# Design review: a nanobody against a Fis family transcriptional regulator

The starting design was a 126-residue nanobody (VHH) with no reliably predicted way of sitting on its target, a Fis family transcriptional regulator from Colwelliaceae. All structures and binding effects described here were computed, not measured in a laboratory.

Target sequence: MNKQDKKFEKELIKALTHCCEQFKPEVDGFEWLTHTLNFSNIQQSIRIICVFESNIQLSNAIDKDDLTRMSNALVDCLKQLGITIKKPTQHIIFDSEENCDASHQGNWQQRLSEQYS

Starting nanobody: QVQLQESGGGLVQAGGSLRLSCAASGSIDSIIIMGWYRQAPGKEREFVAGITRSGRTFYADSVKGRFTISRDNAKNTVYLQMNSLKPEDTAVYYCAVMSGDFFTYDLGDPDEYLYWGQGTQVTVSS

The predicted pose of the binder on its target:
């Protein structure tokens, strides 16, 4: 395993955790976030999945422009790590516990591996 | 799975009005936004209007002030009232929904819309 890859992912997790802590008090319905990536092409492959409790809360977050603010914050976070994404819609994704419950019976490990790997 | 059925298209003279309808059925709890796209011959599909579950509306600049999107939550139906129609509004109009799976917030990106209707033709004669 490449030492630079492990160091980068540690810094990525640290930065994303900071963003997550900022979103929780500001964005109603936001629960947690995670990432997927392929180290052979970090720029193209990185995905940040922001998870809400319900689809109604996702719709309400659009009404308040919360998703735009989250996306902008995450783009800035990635830029500070040397990752420049030109089209956030290819990298920053919103999902819900409601969807995971319906499709994967709450098994996020399975859902992430099937849809984001 | 969401199924969409459009209606209300037709032929109209410039300056006239039409009202499009789109009824949604199936897994409707997954719907975040319902909206309308249009595609003229030889052109890319373009965003026209969208509406959230709470009723916030979004419009393309080219139709703002002339078109009004609305919804009837009891019927899971959205409407597009098109006034002051111009020949350049001639297109196939598609109903589309943005669902909770894998969505981002870019309303103008057709890849964000998971389910599409078959389209209804609107023709505006001069």
């Amino acid at each position: 395993m490449n030492k630079q890859d492990k160091k980068f992912e540690k810094e990525l997790i640290k930065a994303l955790t900071h963003c997550c802590e900022q979103f929780k008090p500001e964005v109603d319905g936001f629960e947690w976030l995670t990432h997927t990536l392929n180290f052979s092409n970090i720029q193209q492959s990185i995905r940040i999945i922001c998870v809400f409790e319900s689809n109604i809360q996702l719709s309400n977050a659009i009404d308040k422009d919360d998703l735009t603010r989250m996306s902008n914050a995450l783009v800035d976070c990635l830029k500070q790590l040397g990752i420049t994404i030109k089209k956030p819609t290819q990298h920053i994704i919103f999902d819900s516990e409601e969807n995971c419950d319906a499709s994967h019976q709450g098994n996020w490990q399975q859902r992430l591996s099937e849809q984001y790997s | 799975q969401v199924q969409l059925q459009e209606s209300g298209g037709g032929l109209v003279q410039a300056g006239g009005s039409l009202r499009l309808s789109c009824a949604a059925s199936g897994s409707i709890d997954s719907i975040i936004i319902m909206g309308w796209y249009r595609q003229a011959p030889g052109k890319e599909r373009e965003f026209v209007a969208g509406i959230t579950r709470s009723g916030r509306t979004f419009y393309a600049d080219s139709v703002k002030g002339r078109f009004t999107i609305s919804r009837d939550n009891a019927k899971n139906t959205v409407y597009l009232q098109m006034n002051s129609l111009k020949p350049e509004d001639t297109a196939v109009y598609y109903c589309a929904v943005m669902s909770g799976d894998f969505f981002t917030y870019d309303l103008g990106d057709p890849d964000e819309y998971l389910y599409w209707g078959q389209g209804t033709q609107v023709t505006v004669s001069s």

Residues are numbered sequentially along each chain, not by an antibody scheme. Every edit was made in the binder, and each variant was compared with the best design so far.

## The CDR3 loop

Following the edit to valine in place of Tyr105, the complex was predicted to be less stable. This traded an aromatic ring in CDR3 for a small branched side chain, but neither design could be placed well enough to explain the result. Tyrosine stayed.

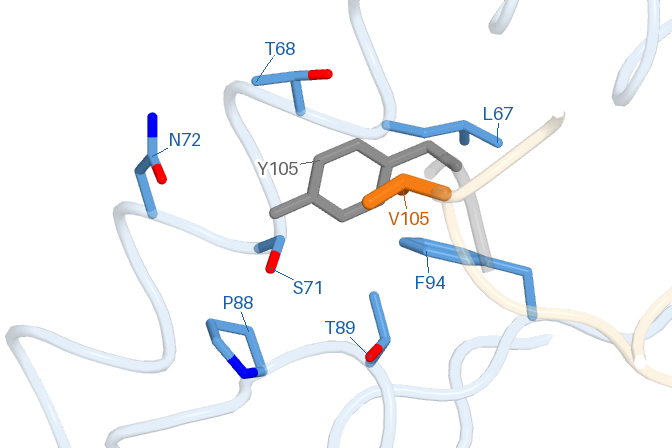
Valine in place of Tyr105 near target Leu67, Thr89 and Phe94, with the old side chain gray, the new one orange and target residues blue. These views use one predicted model apiece and draw its polar contacts as dashes; some don't hold up in repeat predictions, and the text doesn't count them.

Carrying serine in place of Gly100, the binder was impaired in predicted binding. Serine allows fewer backbone shapes than glycine, but with both poses uncertain, no contact could be blamed. The edit was dropped.

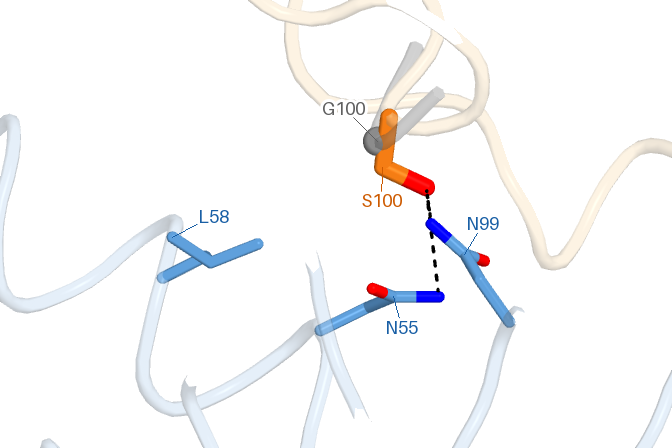
Serine in place of Gly100, with target Asn55, Leu58 and Asn99.

The modelled interface with threonine in place of Ser99 was more stable, and this became the best design so far. The binder now had a definite pose, although Thr99 made no consistent contact with the target. Its branched side chain may have acted indirectly by shaping CDR3.

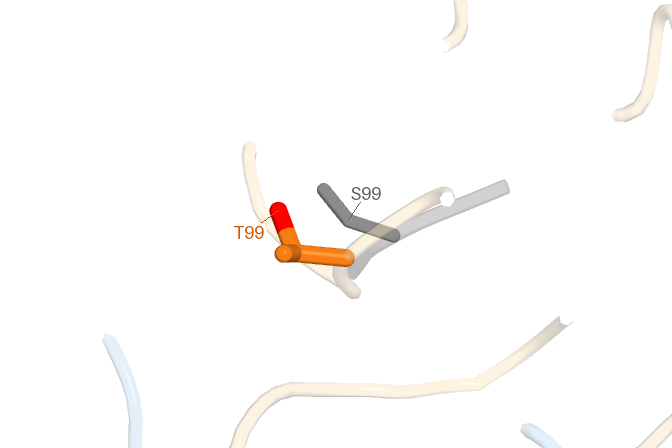
Threonine in place of Ser99, with no target residue near enough to be drawn.

## The target's Phe94 strand and neighbouring helices

Histidine in place of Asp29, together with tryptophan in place of Phe103, greatly reduced predicted affinity. In CDR1, Asp29 had made a backbone hydrogen bond to target Asn55 while lying near the like charge of Glu98. Binder Phe103 had rested against target Ile62, Leu67 and Phe94, pairing backbones with the last. The variant lost its defined pose and was discarded. Tryptophan may have crowded that hydrophobic patch, but the edits were not separated.

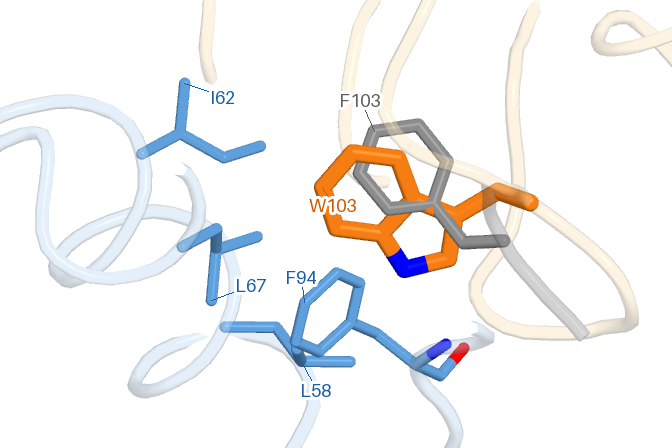
Tryptophan in place of Phe103, with target Leu58, Ile62, Leu67 and Phe94.

The predicted effect of glycine in place of Phe102, with valine in place of Tyr105, was stronger binding, and both were carried forward. Glycine gave up the ring's packing against target Ile93, Arg111, Leu112, Gln115 and Tyr116 but kept the backbone hydrogen bond with Phe94. Where Tyr105 had touched target Ile62, valine lay against Leu67 and Phe94, and binder Asp101 gained a hydrogen bond to target Asn99. The loop may have settled better with less bulk. Since the same valine had been unfavourable in the starting design, either its effect depended on context or the glycine outweighed it.

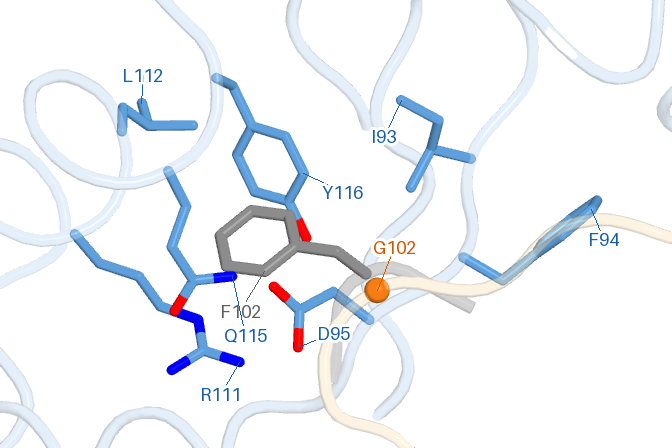
Glycine in place of Phe102, with target Ile93, Phe94, Arg111 and Tyr116 among the residues drawn.

Isoleucine in place of Leu107 was expected to weaken binding and was not kept. This CDR3 leucine had only grazed target Ile62, and isoleucine made no lasting contact. Binder Asp29 also ceased to lie near target Glu98, which should have eased repulsion, so the contacts explained little.

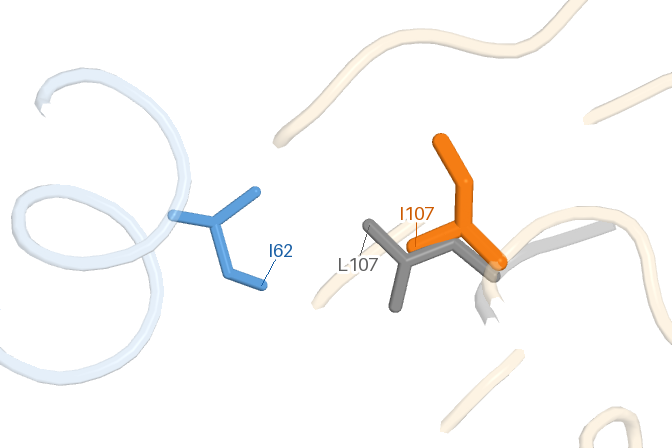
Isoleucine in place of Leu107, with target Ile62.

With isoleucine in place of Thr52 and serine in place of Val105, the modelled complex was about equally stable, and neither edit was retained. In CDR2, Ile52 lost threonine's hydrogen bond to target Asp63 but packed against Ser59 as well as Ile62. Ser105 only brushed the target patch around Leu67 and Phe94. Binder Thr104 gained packing and a hydrogen bond with target Gln90, while binder Arg53 and Ser54 lost hydrogen bonds to target Ser59 and Asn60, respectively. Binder Asp29 was also no longer close to target Glu98. Gains and losses apparently cancelled.

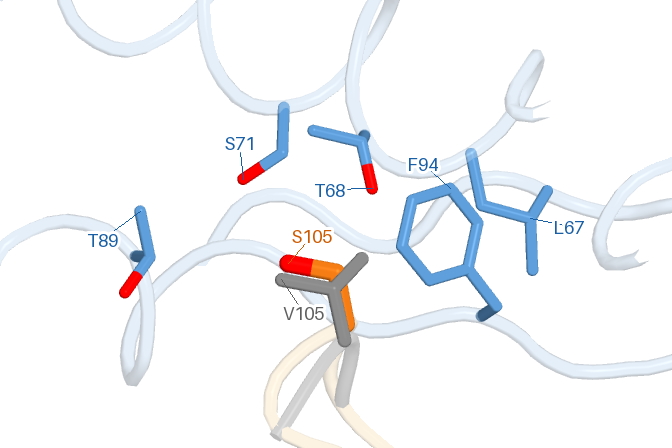
Serine in place of Val105, with target Leu67, Thr68, Ser71, Thr89 and Phe94.

## CDR1 and CDR2 around the target's Ser59 helix

Carrying lysine in place of Ile32 and proline in place of Arg53, the binder was severely impaired in predicted binding. Ile32, in CDR1, had packed against target Asn55, Leu58 and Ser59. Arg53, in CDR2, had lain against target Ile56 and made a backbone hydrogen bond to Ser59. The variant could not be placed reliably and was dropped. Either a charge in a packed site or a backbone restricted by proline could have been responsible.

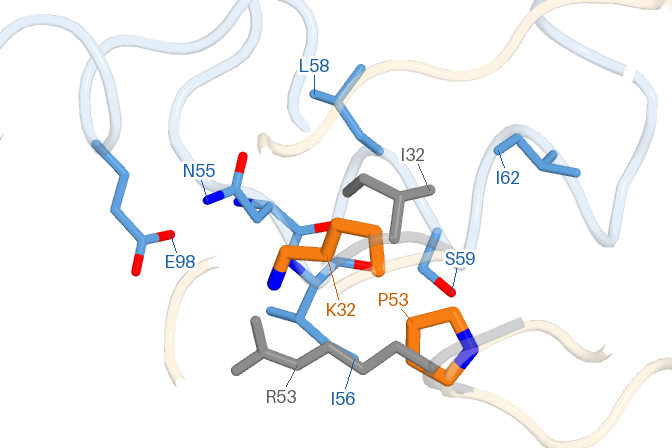
Lysine in place of Ile32 and proline in place of Arg53, laid onto the earlier design's pose beside target Asn55, Ile56, Leu58 and Ser59.

The interface with alanine in place of Ile32 was predicted to be far less stable, so isoleucine stayed. Shortening this side chain was enough by itself to lose the defined pose. Its hydrophobic bulk against target Asn55, Leu58 and Ser59 therefore appeared to anchor the binder.

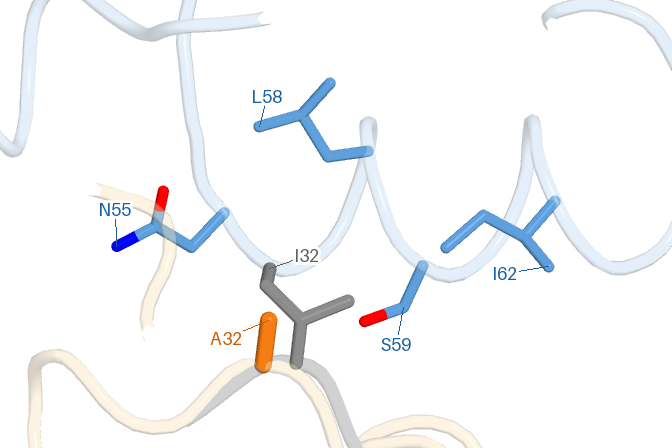
Alanine in place of Ile32, with target Asn55, Leu58, Ser59 and Ile62.

Glycine in place of Ser54, with asparagine in place of Leu114, enhanced predicted affinity, and both were kept. Ser54 in CDR2 had hydrogen-bonded to target Ser59, Asn60 and Asp63, whereas glycine only skimmed Ser59 and Asp63. CDR3 position 114 made no persistent target contact before or after. Binder Ile32 also lost its packing with target Leu58, and binder Asp101 its packing and hydrogen bond with target Asn99. These losses did not account for the improvement.

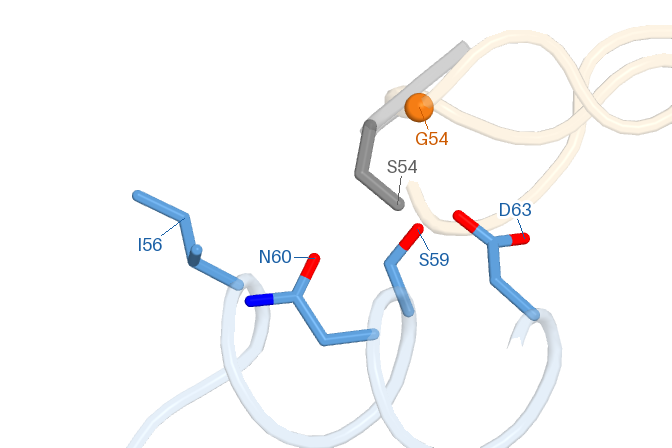
Glycine in place of Ser54, with target Ile56, Ser59, Asn60 and Asp63.

The computed effect of serine in place of Asp29, with asparagine in place of Glu112, was stronger binding, making this the best design so far. Position 29 still touched target Asn55 and Glu98 only lightly, and position 112 in CDR3 still had no stable contact. Elsewhere, binder Ile32, Asp101 and Leu107 gained packing against target Leu58, Asn99 and Ile62, respectively. Removing negative charge may have suited a surface bearing several acidic residues, though neither edit could be credited alone.

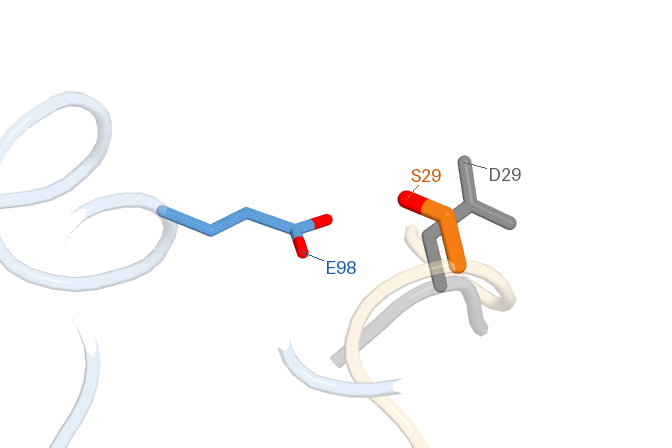
Serine in place of Asp29, with target Glu98.

Following the edits to phenylalanine in place of both Gly54 and Gly102, the complex was predicted to be much less stable. Gly54 had sat lightly against target Ser59 and Asp63, and binder Gly102 had paired backbones with target Phe94. No dependable pose remained, and both glycines stayed. Phe102 had been compatible with a defined pose earlier, which suggested crowding at position 54 without proving it.

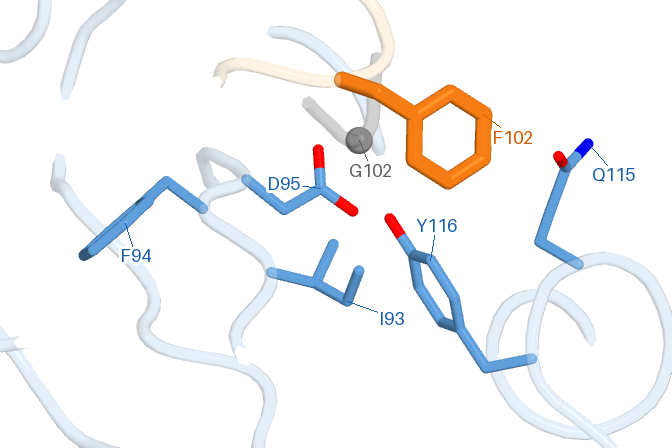
Phenylalanine in place of Gly102, with target Ile93, Phe94, Asp95, Gln115 and Tyr116.

## The patch around target Leu67

With lysine in place of Thr52 and asparagine in place of Val105, the binder was greatly impaired in predicted binding, and the pair was rejected. Thr52 had hydrogen-bonded to target Asp63, and binder Val105 had packed against target Leu67 and Phe94. The variant had no clear pose. Lysine could in principle pair with aspartate, but it may have been too long for this spot.

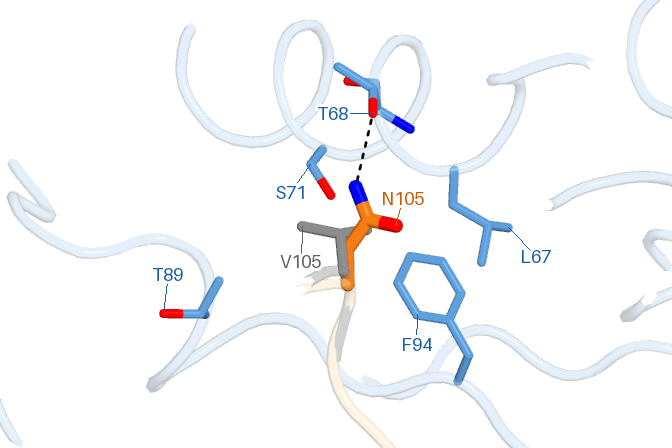
Asparagine in place of Val105, with target Leu67, Thr68, Ser71, Thr89 and Phe94.

The modelled interface with asparagine in place of both Thr104 and Val105 was about as stable as before, and the best design so far stood. Asn104 packed against target Thr89, as threonine had. Asn105 kept contact with target Leu67 and exchanged packing on Phe94 for a hydrogen bond to Thr68. Binder Ser30 and Thr99 gained backbone hydrogen bonds to target Asn55, while binder Asp101 lost packing with target Asn99 and binder Gly102 lost its bond to target Phe94. This tolerance of Asn105 made Lys52 the likelier problem in the preceding variant.

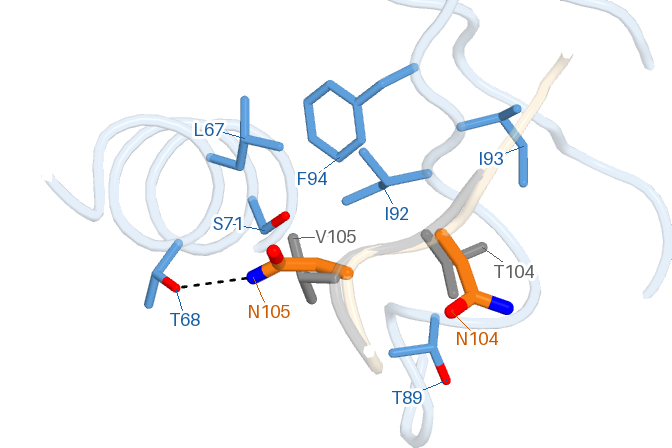
Asparagine in place of Thr104 and Val105, with target Leu67, Thr68, Thr89 and Phe94.

Aspartate in place of Ser30, with phenylalanine in place of Val105, sharply reduced predicted affinity, and neither was kept. Ser30 in CDR1 had lightly touched target Asn55 and Asn99, whereas aspartate brought a like charge near Glu98. The new ring at 105 spread over target Leu67, Thr68, Ser71, Pro88 and Thr89 but left Phe94. Binder Arg53 lost its backbone hydrogen bond to target Ser59, and binder Asp101 its packing with target Asn99. Repulsion, excess bulk or both may have displaced the loops.

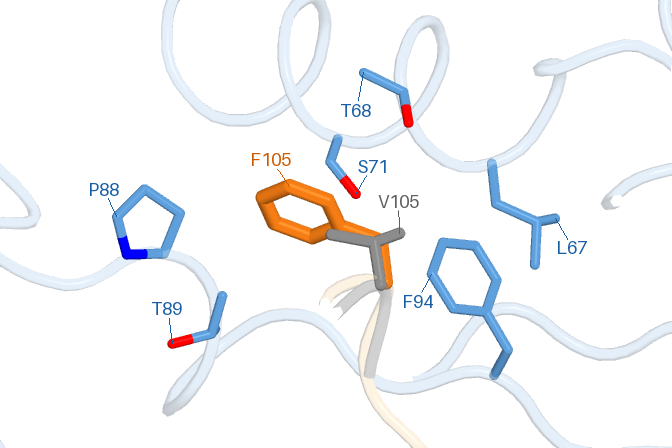
Phenylalanine in place of Val105, with target Leu67, Pro88, Thr89 and Phe94.

## Charged edges near target Asp63, Asp65 and Arg111

The expected effect of isoleucine in place of Arg56, with methionine in place of Leu107, was weaker binding, and both were dropped. Arg56 in CDR2 had formed a salt bridge with target Asp65, hydrogen-bonded to the backbone of Ile62 and packed against Asp63. Isoleucine kept only the packing. Met107 met target Ile62 as leucine had, so the lost polar contacts at position 56 seemed the likelier cause.

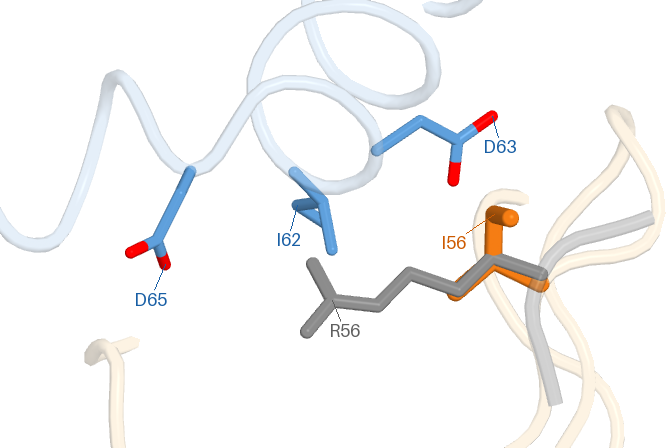
Isoleucine in place of Arg56, with target Ile62, Asp63 and Asp65.

Histidine in place of Gly54 was predicted to weaken binding greatly, and glycine stayed. Histidine added hydrogen bonds to target Asn60 and Asp63 and packed against the latter. In CDR3, however, Gly102 lost its backbone bond with target Phe94, and binder Asp101 lost packing with target Asn99. The larger side chain may have tilted the binder, gaining local contacts at the cost of distant ones.

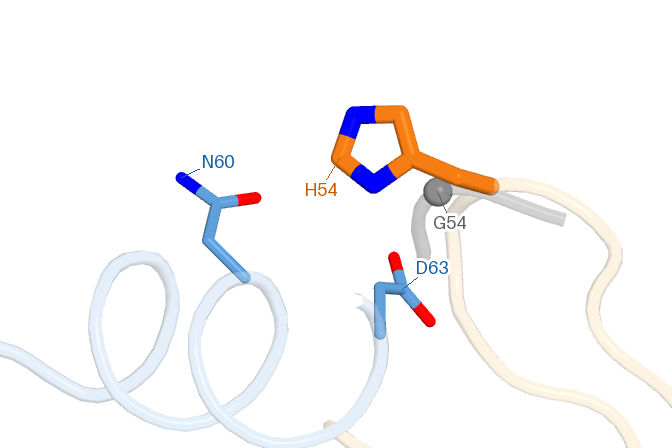
Histidine in place of Gly54, with target Asn60 and Asp63.

Following the edits to proline in place of Gly100 and tyrosine in place of Asp101, the modelled complex was far less stable, and the variant was discarded. Proline kept a backbone hydrogen bond to target Asn99, added another to Arg111 and packed against Asn55, Leu58 and Asn99. Asp101 had packed against target Asn99 and formed a salt bridge with Arg111, despite lying near Asp95. Tyrosine instead lay against target His104, Arg111 and Gln115, with a backbone hydrogen bond to Gln115. Binder Gly102 lost its bond with target Phe94, and binder Leu107 its packing with target Ile62. The new contacts apparently could not replace the salt bridge and the earlier loop geometry.

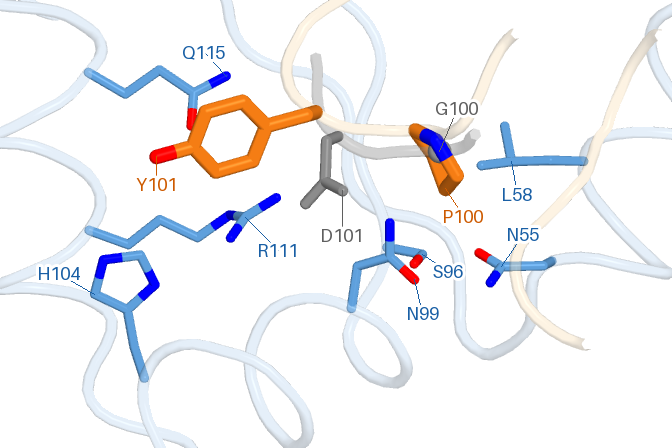
Proline in place of Gly100 and tyrosine in place of Asp101, with target Asn55, Asn99, His104, Arg111 and Gln115.

## The whole interface

The best design overall carried serine in place of Asp29, glycine in place of Ser54, threonine in place of Ser99, glycine in place of Phe102, valine in place of Tyr105, and asparagine in place of both Glu112 and Leu114. It was predicted to bind far better than the starting design, through a confidently modelled interface.

Final nanobody: QVQLQESGGGLVQAGGSLRLSCAASGSISSIIIMGWYRQAPGKEREFVAGITRGGRTFYADSVKGRFTISRDNAKNTVYLQMNSLKPEDTAVYYCAVMTGDGFTVDLGDPDNYNYWGQGTQVTVSS

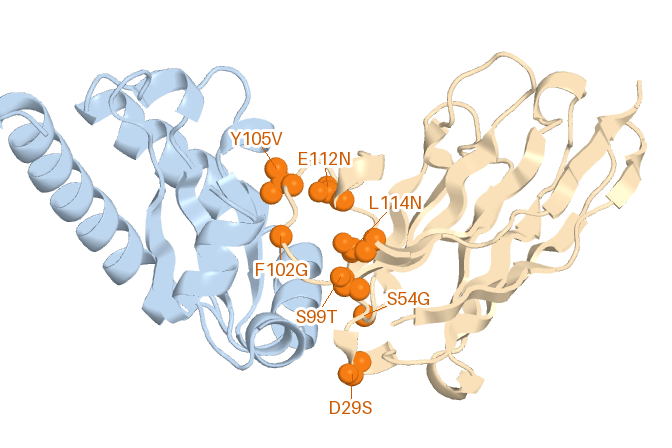
The final complex, with the target pale blue, the binder pale orange and side chains that differ from the start as orange spheres.

The predictions favoured a CDR3 whose backbone paired with target Phe94 at binder positions 102 and 103, with Phe103 covering target Leu58, Ile62, Leu67 and Phe94. Glycine was preferred at binder position 100, and aspartate at 101 supplied the salt bridge to target Arg111. Threonine at binder position 99 helped without steady contact. A modest side chain suited position 105, where valine was retained and serine and asparagine were tolerated in paired edits. Leucine did better than isoleucine at 107.

Along the target helices, the predictions favoured hydrophobic bulk at binder position 32, a short hydrogen-bonding residue at 52 facing target Asp63, and glycine at 54. Binder Arg53 packed against target Ile56 and Ser59, while binder Arg56 provided a positive partner for target Asp65.

The clearest things to avoid were shrinking binder Ile32 and placing a bulky side chain at 54. Paired edits also argued, less certainly, against acidic CDR1 residues near target Glu98, lysine at 52, tryptophan at 103 and phenylalanine at 105. Extra local contacts brought no predicted gain when the backbone pairing with target Phe94 was partly lost.